User: The target is cobalamin adenosyltransferase from Bacteria candidate phyla: MIMLTNKIAKVAIEDAQKEAEGLGIKISIAVVDEHGIIVNLAKMDGAFVVSPEFAYQKAYTSATLGLPTADIAKYSIPGSPYYNIVNILPGKLTTIEGGLPVIIDGNVVGGVGVGGSSDVTQDTLCAKKAVEILKAHIK

The starting minibinder is: MRRDDLLDEIRRLLQEARRKLRRFIASADSNGDKTDAQRADDEENMREVFALLIRVEEIYEALLRRA

Here is the predicted structure of the unmutated complex.
Amino acid sequence: MIMLTNKIAKVAIEDAQKEAEGLGIKISIAVVDEHGIIVNLAKMDGAFVVSPEFAYQKAYTSATLGLPTADIAKYSIPGSPYYNIVNILPGKLTTIEGGLPVIIDGNVVGGVGVGGSSDVTQDTLCAKKAVEILKAHIK
Amino acid sequence: MRRDDLLDEIRRLLQEARRKLRRFIASADSNGDKTDAQRADDEENMREVFALLIRVEEIYEALLRRA
């Protein structure tokens, strides 16, 4: 198995940024490895100031928990034991949509997070593009 | 501990946290009304996952000191 390297992450980030350009949005995108350690992070010129931090949190959360951040959100509601999950590691965890794990043969090998659009489903579209590229190069 | 040992420990802890979280999700999706005992089990599952994630953060801090 080829490892998730900075070189591979850079290719995935560039293709996600092309997706963002096609959607007419400006994003920040983060790629983390299976340990949640940043491999690469890029902020498009003009993306919201806070978007790199949200991109990181979305990547970290999806890699460490092994689920899309949108899926974790379903269980982080009032009345759930997990409703306080974002508060246990301030600045590292989020349930905001736009984070996807990179899973190959049932194993989490990393995570991608995208922030910066006013419509978080567009963040997810860009993250999906990056995951596709990562999976194609890591396999 | 060496850097590679710390990274291996993070992987192990995250794998365990993911397994426990997925067990909770499967239970939550399959059950209607829960008993008080089941709610207590869910809270224990949550506490175990949170402890694992906090331990991972402690290891990250140890990695930074060895940089």

Every structure and outcome here is predicted, not measured.

The first design has L21Y, F24I and E57Y. Leu21 touches the target's Leu65, Leu67 and Tyr82, Phe24 its Tyr75, Pro81 and Tyr82, and Glu57 its Leu89 and Lys92. Is predicted binding stronger or weaker?

Expert: Far weaker. Tyr21 trades target Tyr82 for Ile72, Ile24 has no lasting contact, and Tyr57 loses the Lys92 salt bridge. Any of these could contribute.

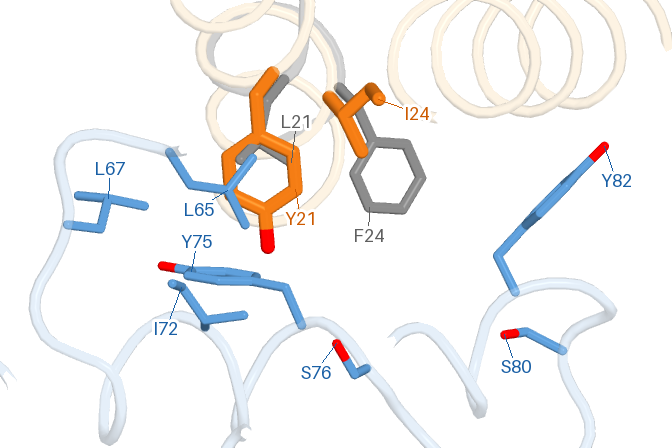
L21Y and F24I near target Leu65, Tyr75 and Tyr82, with old side chains gray, new ones orange and target residues blue. The close-ups each come from a single predicted structure, whose polar contacts are dashed; the description keeps to bonds found in a majority of the models.

User: Should I expect better or worse binding from F24M, D42E and E43W? Phe24 has those three partners, while both acids graze target Pro81.

Expert: Much worse. Trp43 meets Pro81 and Glu42 still grazes it, but Met24 loses it. Position 24 may need a ring.

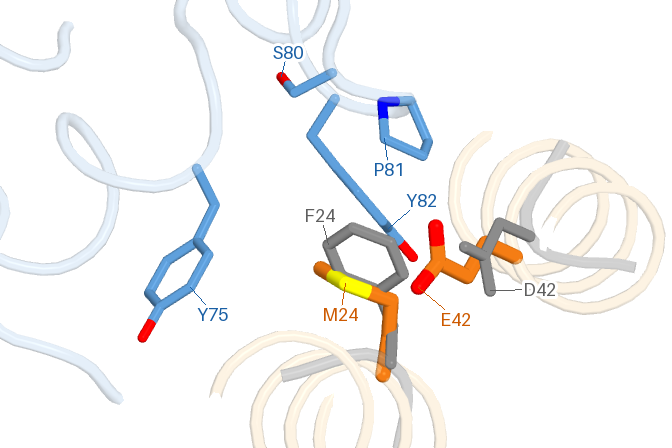
F24M and D42E near target Tyr75, Pro81 and Tyr82.

User: Do R18I and F50W tighten modelled binding? Arg18 hydrogen-bonds to the target's backbone at Ala63 and Thr64, and Phe50 lies against its Tyr82, Ile85 and Ile88.

Expert: No, it is far weaker, and the binder cannot be placed reliably. Isoleucine cannot make those hydrogen bonds, and tryptophan may be too bulky.

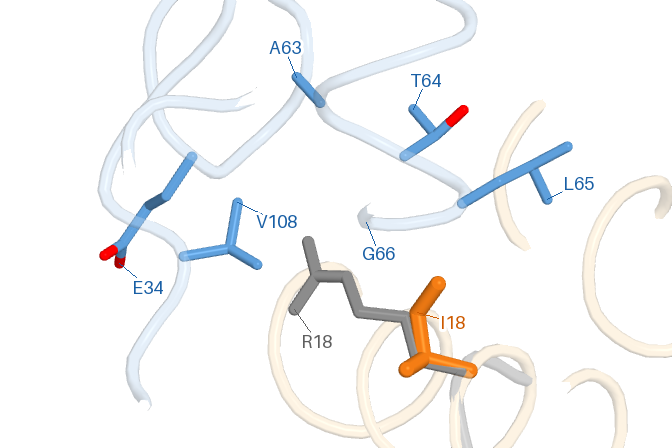
R18I, overlaid on the starting pose, near target Ala63 and Thr64.

User: Does computed affinity rise with L14E, I25P and A28E? Leu14 touches target His35 and Thr64, and the other two touch target Tyr75.

Expert: No, it falls sharply, leaving no trustworthy arrangement. Proline probably distorts the first helix, and burying glutamates is costly.

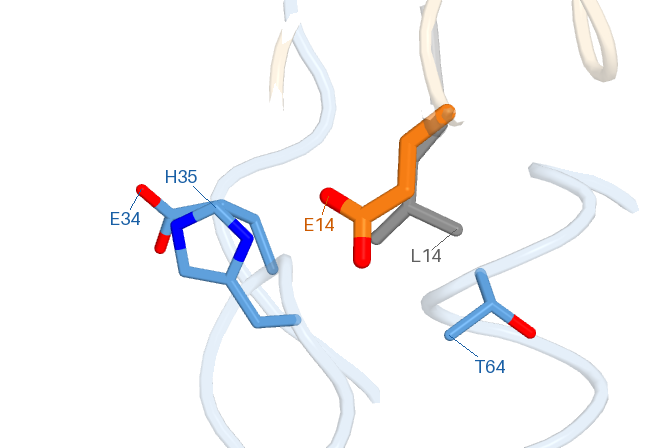
L14E near target His35 and Thr64.

User: R18E and F24L replace the arginine at the target's backbone and the ring at its Tyr75. Is the predicted binder stronger or weaker?

Expert: Far weaker, and its placement is uncertain. Glutamate's side chain cannot donate hydrogen bonds and leucine lacks a ring, so both may hurt.

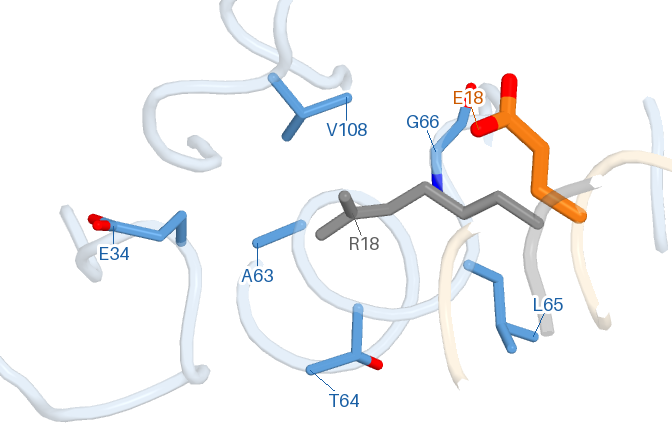
R18E near target Ala63 and Thor64.

User: I'm considering L7G with Y60F. Leu7 touches target His35, and binder Tyr60 touches target Ile37. Is expected binding better or worse?

Expert: Much worse. Phe60 touches both residues, while Gly7 keeps only a backbone hydrogen bond to His35. Glycine may also loosen the helix.

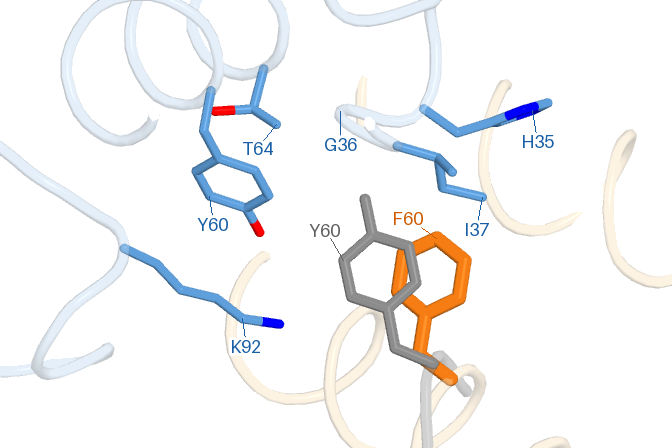
Y60F near target His35 and Ile37.

User: Do R11Y, R18K and V56W tighten predicted binding? Arg11 forms a salt bridge with the target's Glu34, Arg18 grips its backbone, and Val56 skims its Tyr60.

Expert: No, it is far weaker. The binder shifts, with Tyr11 and Trp56 meeting target His35 as binder Leu7 and Ile10 leave it. The salt bridge goes, and Lys18 bonds only to target Ala63, perhaps because lysine cannot span what arginine does.

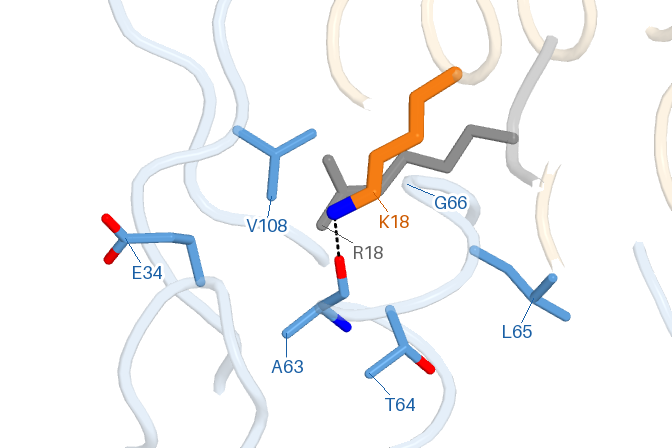
R18K near target Ala63 and Thr64.

User: Does modelled affinity rise after E43D and L53V? Glu43 brushes target Pro81, and Leu53 rests on target Leu65 and Ile88.

Expert: No, it falls, so the start remains the best design so far. Asp43 stays marginal. Val53 trades target Leu65 for Leu89, and its short, branched side chain may suit this helix less well.

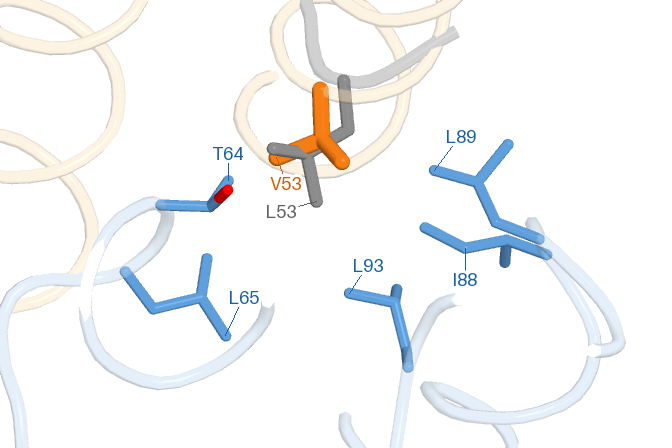
L53V near target Leu65, Ile88 and Leu89.

User: With I10H and F24Y, is computed binding stronger or weaker? Ile10 touches target His35, and Phe24 touches target Tyr75, Pro81 and Tyr82.

Expert: Stronger, and both mutations carry forward. His10 adds a hydrogen bond to His35, while Tyr24 keeps all three partners. Adding a polar bond while keeping that packing may explain it, though neither mutation is tested alone.

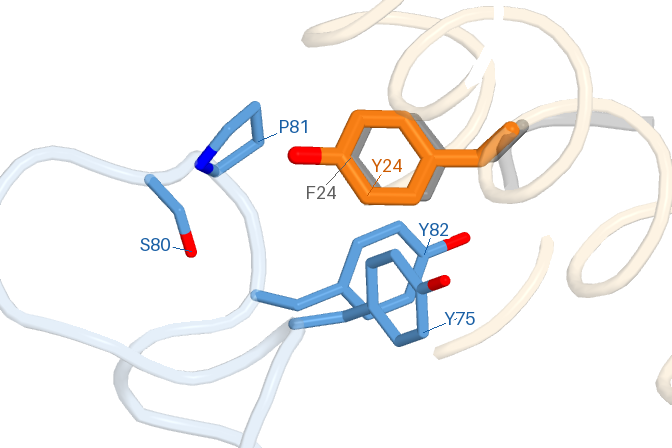
F24Y near target Tyr75, Pro81 and Tyr82.

User: Should I expect better or worse binding from adding I25N, E43K and Y60R? Ile25 touches target Tyr75, Glu43 has no regular partner, and binder Tyr60 touches target Ile37.

Expert: About the same, so they are dropped. Asn25 keeps Tyr75, Lys43 reaches target Pro81, and Arg60 nears target Lys92. A new salt bridge from binder Asp29 to target Lys74 may offset that like-charge repulsion.

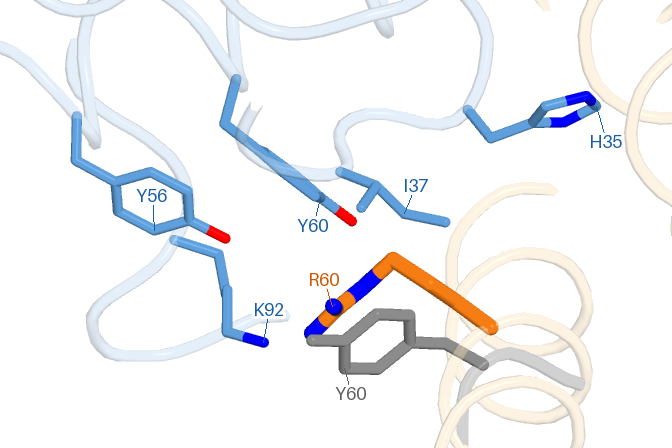
Y60R near target Ile37 and Lys92.

User: Do D29Q, F50V and E57A tighten modelled binding? Asp29 hydrogen-bonds to the target's Tyr75, Phe50 covers its Tyr82, Ile85 and Ile88, and Glu57 pairs with its Lys92.

Expert: No, it is weaker. Gln29 keeps the hydrogen bond, but Val50 reaches only Ile88 and Ala57 loses the salt bridge. The smaller side chains probably leave too much uncovered.

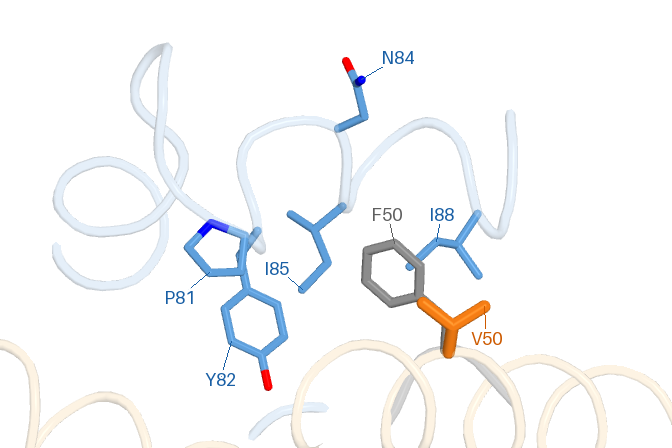
F50V near target Tyr82, Ile85 and Ile88.

User: Does predicted affinity rise with L7S and R18E? Leu7 leans on the target's His35, and Arg18 still holds its backbone.

Expert: No, it falls. Ser7 hydrogen-bonds to His35. Glu18 touches target Leu65 and Gly66 but makes no backbone bonds, a likely cost.

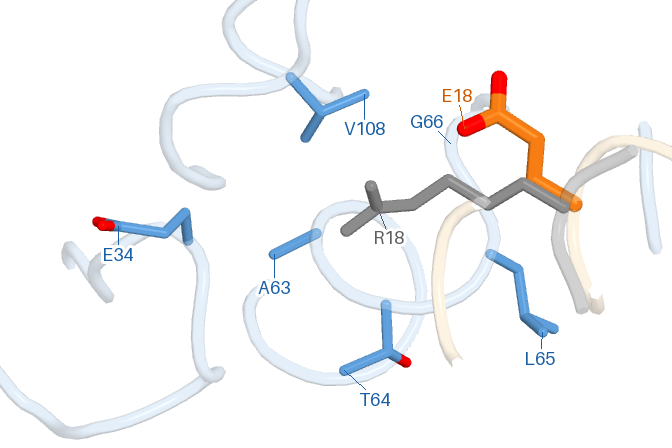
R18E near target Ala63, Thr64, Leu65 and Gly66.

User: With R22Q and E43D, is computed binding stronger or weaker? Arg22 bonds to the backbone of target Gly66, and Glu43 is unengaged.

Expert: Neither, so the best design so far stands. Gln22 just brushes target Leu67, as Asp43 does target Pro81. The Gly66 bond appears dispensable.

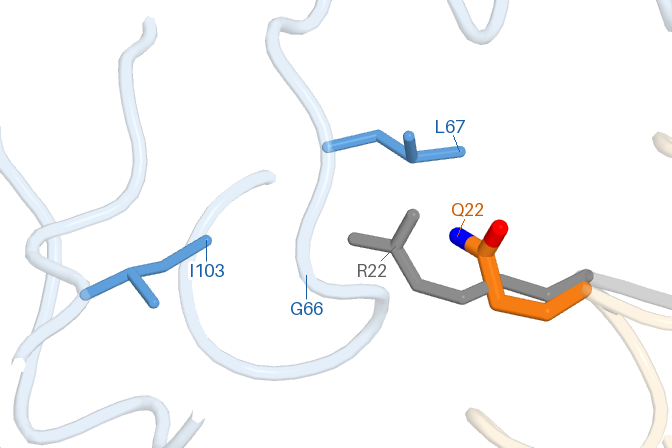
R22Q near target Gly66 and Leu67.

User: I'm weighing A28V with D29E, where both old residues contact target Tyr75. Is expected binding better or worse?

Expert: About the same, and neither is kept. Both still touch Tyr75, and Glu29 preserves the hydrogen bond, suggesting room for slightly larger side chains.

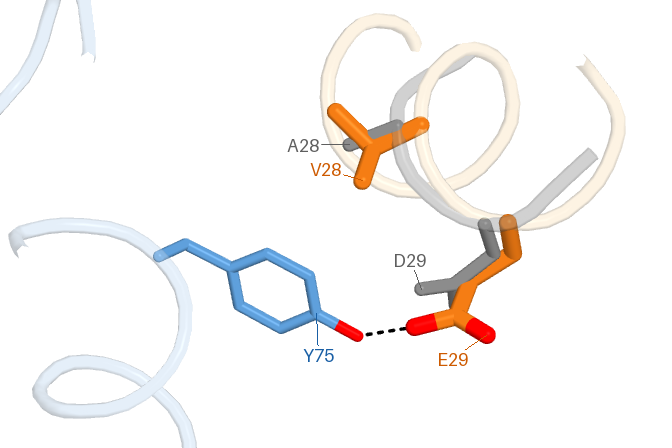
D29E and A28V near target Tyr75.

User: Do D42H and M46Q tighten predicted binding? Asp42 skims target Pro81, and Met46 rests on target Pro81 and Tyr82.

Expert: No, it is essentially unchanged, so both are set aside. His42 stays peripheral and Gln46 keeps both partners, probably because glutamine has a reach similar to methionine's.

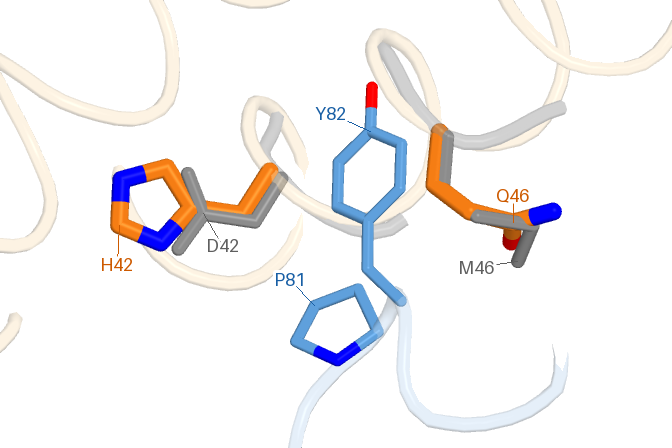
M46Q and D42H near target Pro81 and Tyr82.

User: Does modelled affinity rise after L21F and A62E? Leu21 sits among target Leu65, Leu67 and Tyr82, while Ala62 has no consistent contact.

Expert: Yes, it rises, and both carry forward. Phe21 keeps those partners and adds target Ile72, and binder Arg18 gains a bond to the backbone of target Glu34. The ring may fill this hydrophobic patch better, though Glu62, still off the interface, could help indirectly.

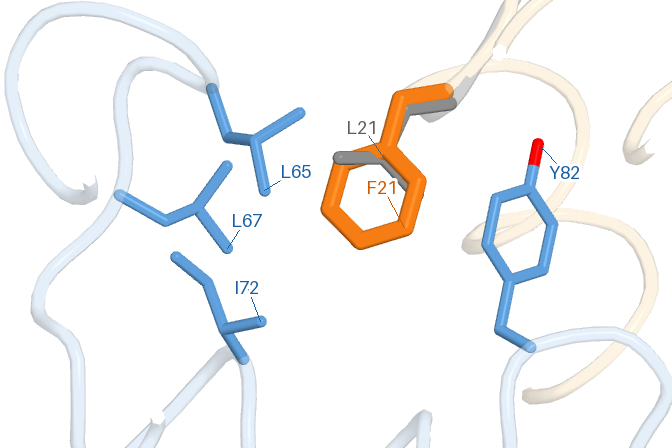
L21F near target Leu65, Leu67, Ile72 and Tyr82.

User: With R11L and Y60D, is predicted binding stronger or weaker? Arg11 pairs with the target's Glu34 and touches its His35, while binder Tyr60 grazes target Ile37 and Lys92.

Expert: Weaker. Asp60 gains a salt bridge to Lys92, but Leu11 loses His35 and the bridge to Glu34. The new charge pair apparently does not compensate.

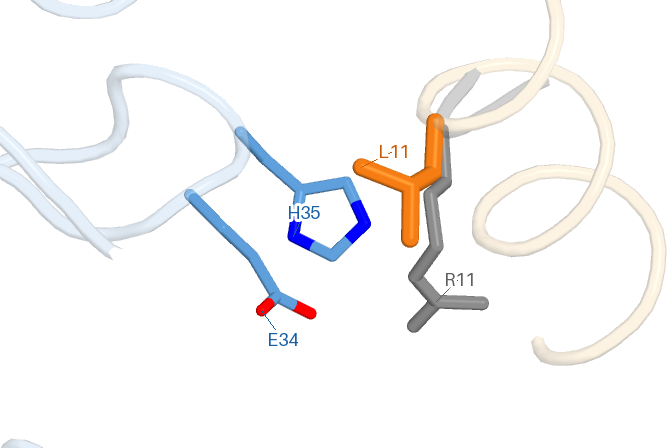
R11L near target Glu34 and His35.

User: Should I expect better or worse binding from F21Y, M46Q and F50Y? All three old residues touch the target's Tyr82, with Phe21 also reaching its Ile72, Met46 its Pro81, and Phe50 its Asn84, Ile85 and Ile88.

Expert: Better, and all three are kept. Tyr21 loses Ile72 and Gln46 retains its partners. Tyr50 hydrogen-bonds to Asn84 and the Ile85 backbone, and binder Tyr24 gains a bond to target Ser80. These added bonds plausibly help, but no mutation is isolated.

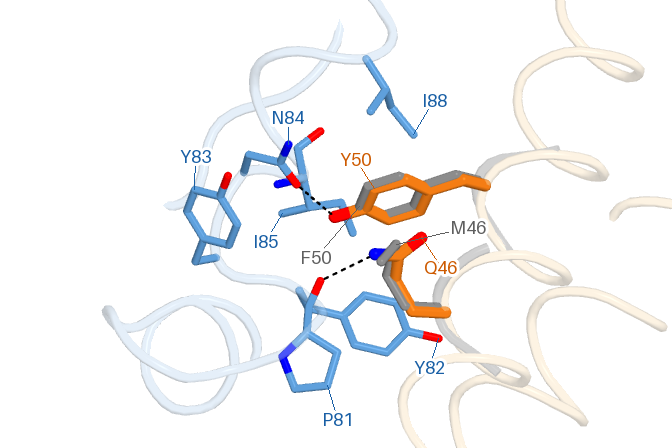
F50Y and M46Q near target Pro81, Tyr82, Asn84 and Ile85.

User: Do Y21F, I25V and D42N tighten computed binding? Tyr21 touches the target's Leu65, Leu67 and Tyr82, Ile25 its Leu67 and Tyr75, and Asp42 grazes its Pro81.

Expert: No, it stays level, so they are dropped. Phe21 regains target Ile72, Val25 loses Leu67, and Asn42 remains marginal. Either ring seems acceptable at position 21.

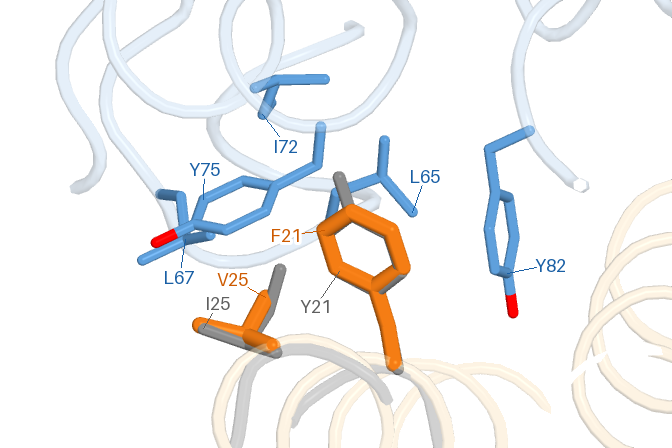
Y21F and I25V near target Leu67, Ile72 and Tyr75.

User: Which design is best overall, and what does this target want?

Expert: The best carries I10H, L21Y, F24Y, M46Q, F50Y and A62E, and is predicted to bind far better than the start: MRRDDLLDEHRRLLQEARRKYRRYIASADSNGDKTDAQRADDEENQREVYALLIRVEEIYEELLRRA

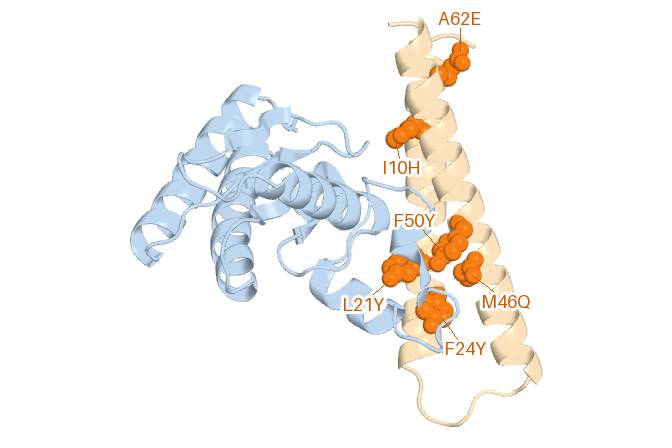
The final complex, with the target pale blue, the binder pale orange and mutated side chains as orange spheres.

The predictions favor aromatic rings at binder positions 21, 24 and 50 around target Tyr82, with tyrosines at 24 and 50 adding hydrogen bonds. They also favor binder Arg18 against the target's backbone, binder Leu7, His10 and Leu14 around target His35, and binder Leu53 on target Ile88. Binder Arg11 and Glu57 supply the opposite charges to target Glu34 and Lys92.

Binder positions 22, 25, 28, 29, 42, 43 and 46 tolerate some variation. The predictions argue against replacing Arg18, shrinking the rings, breaking either salt bridge, or putting glycine or proline in the first helix, though each lesson is inferred from mutations made in combination.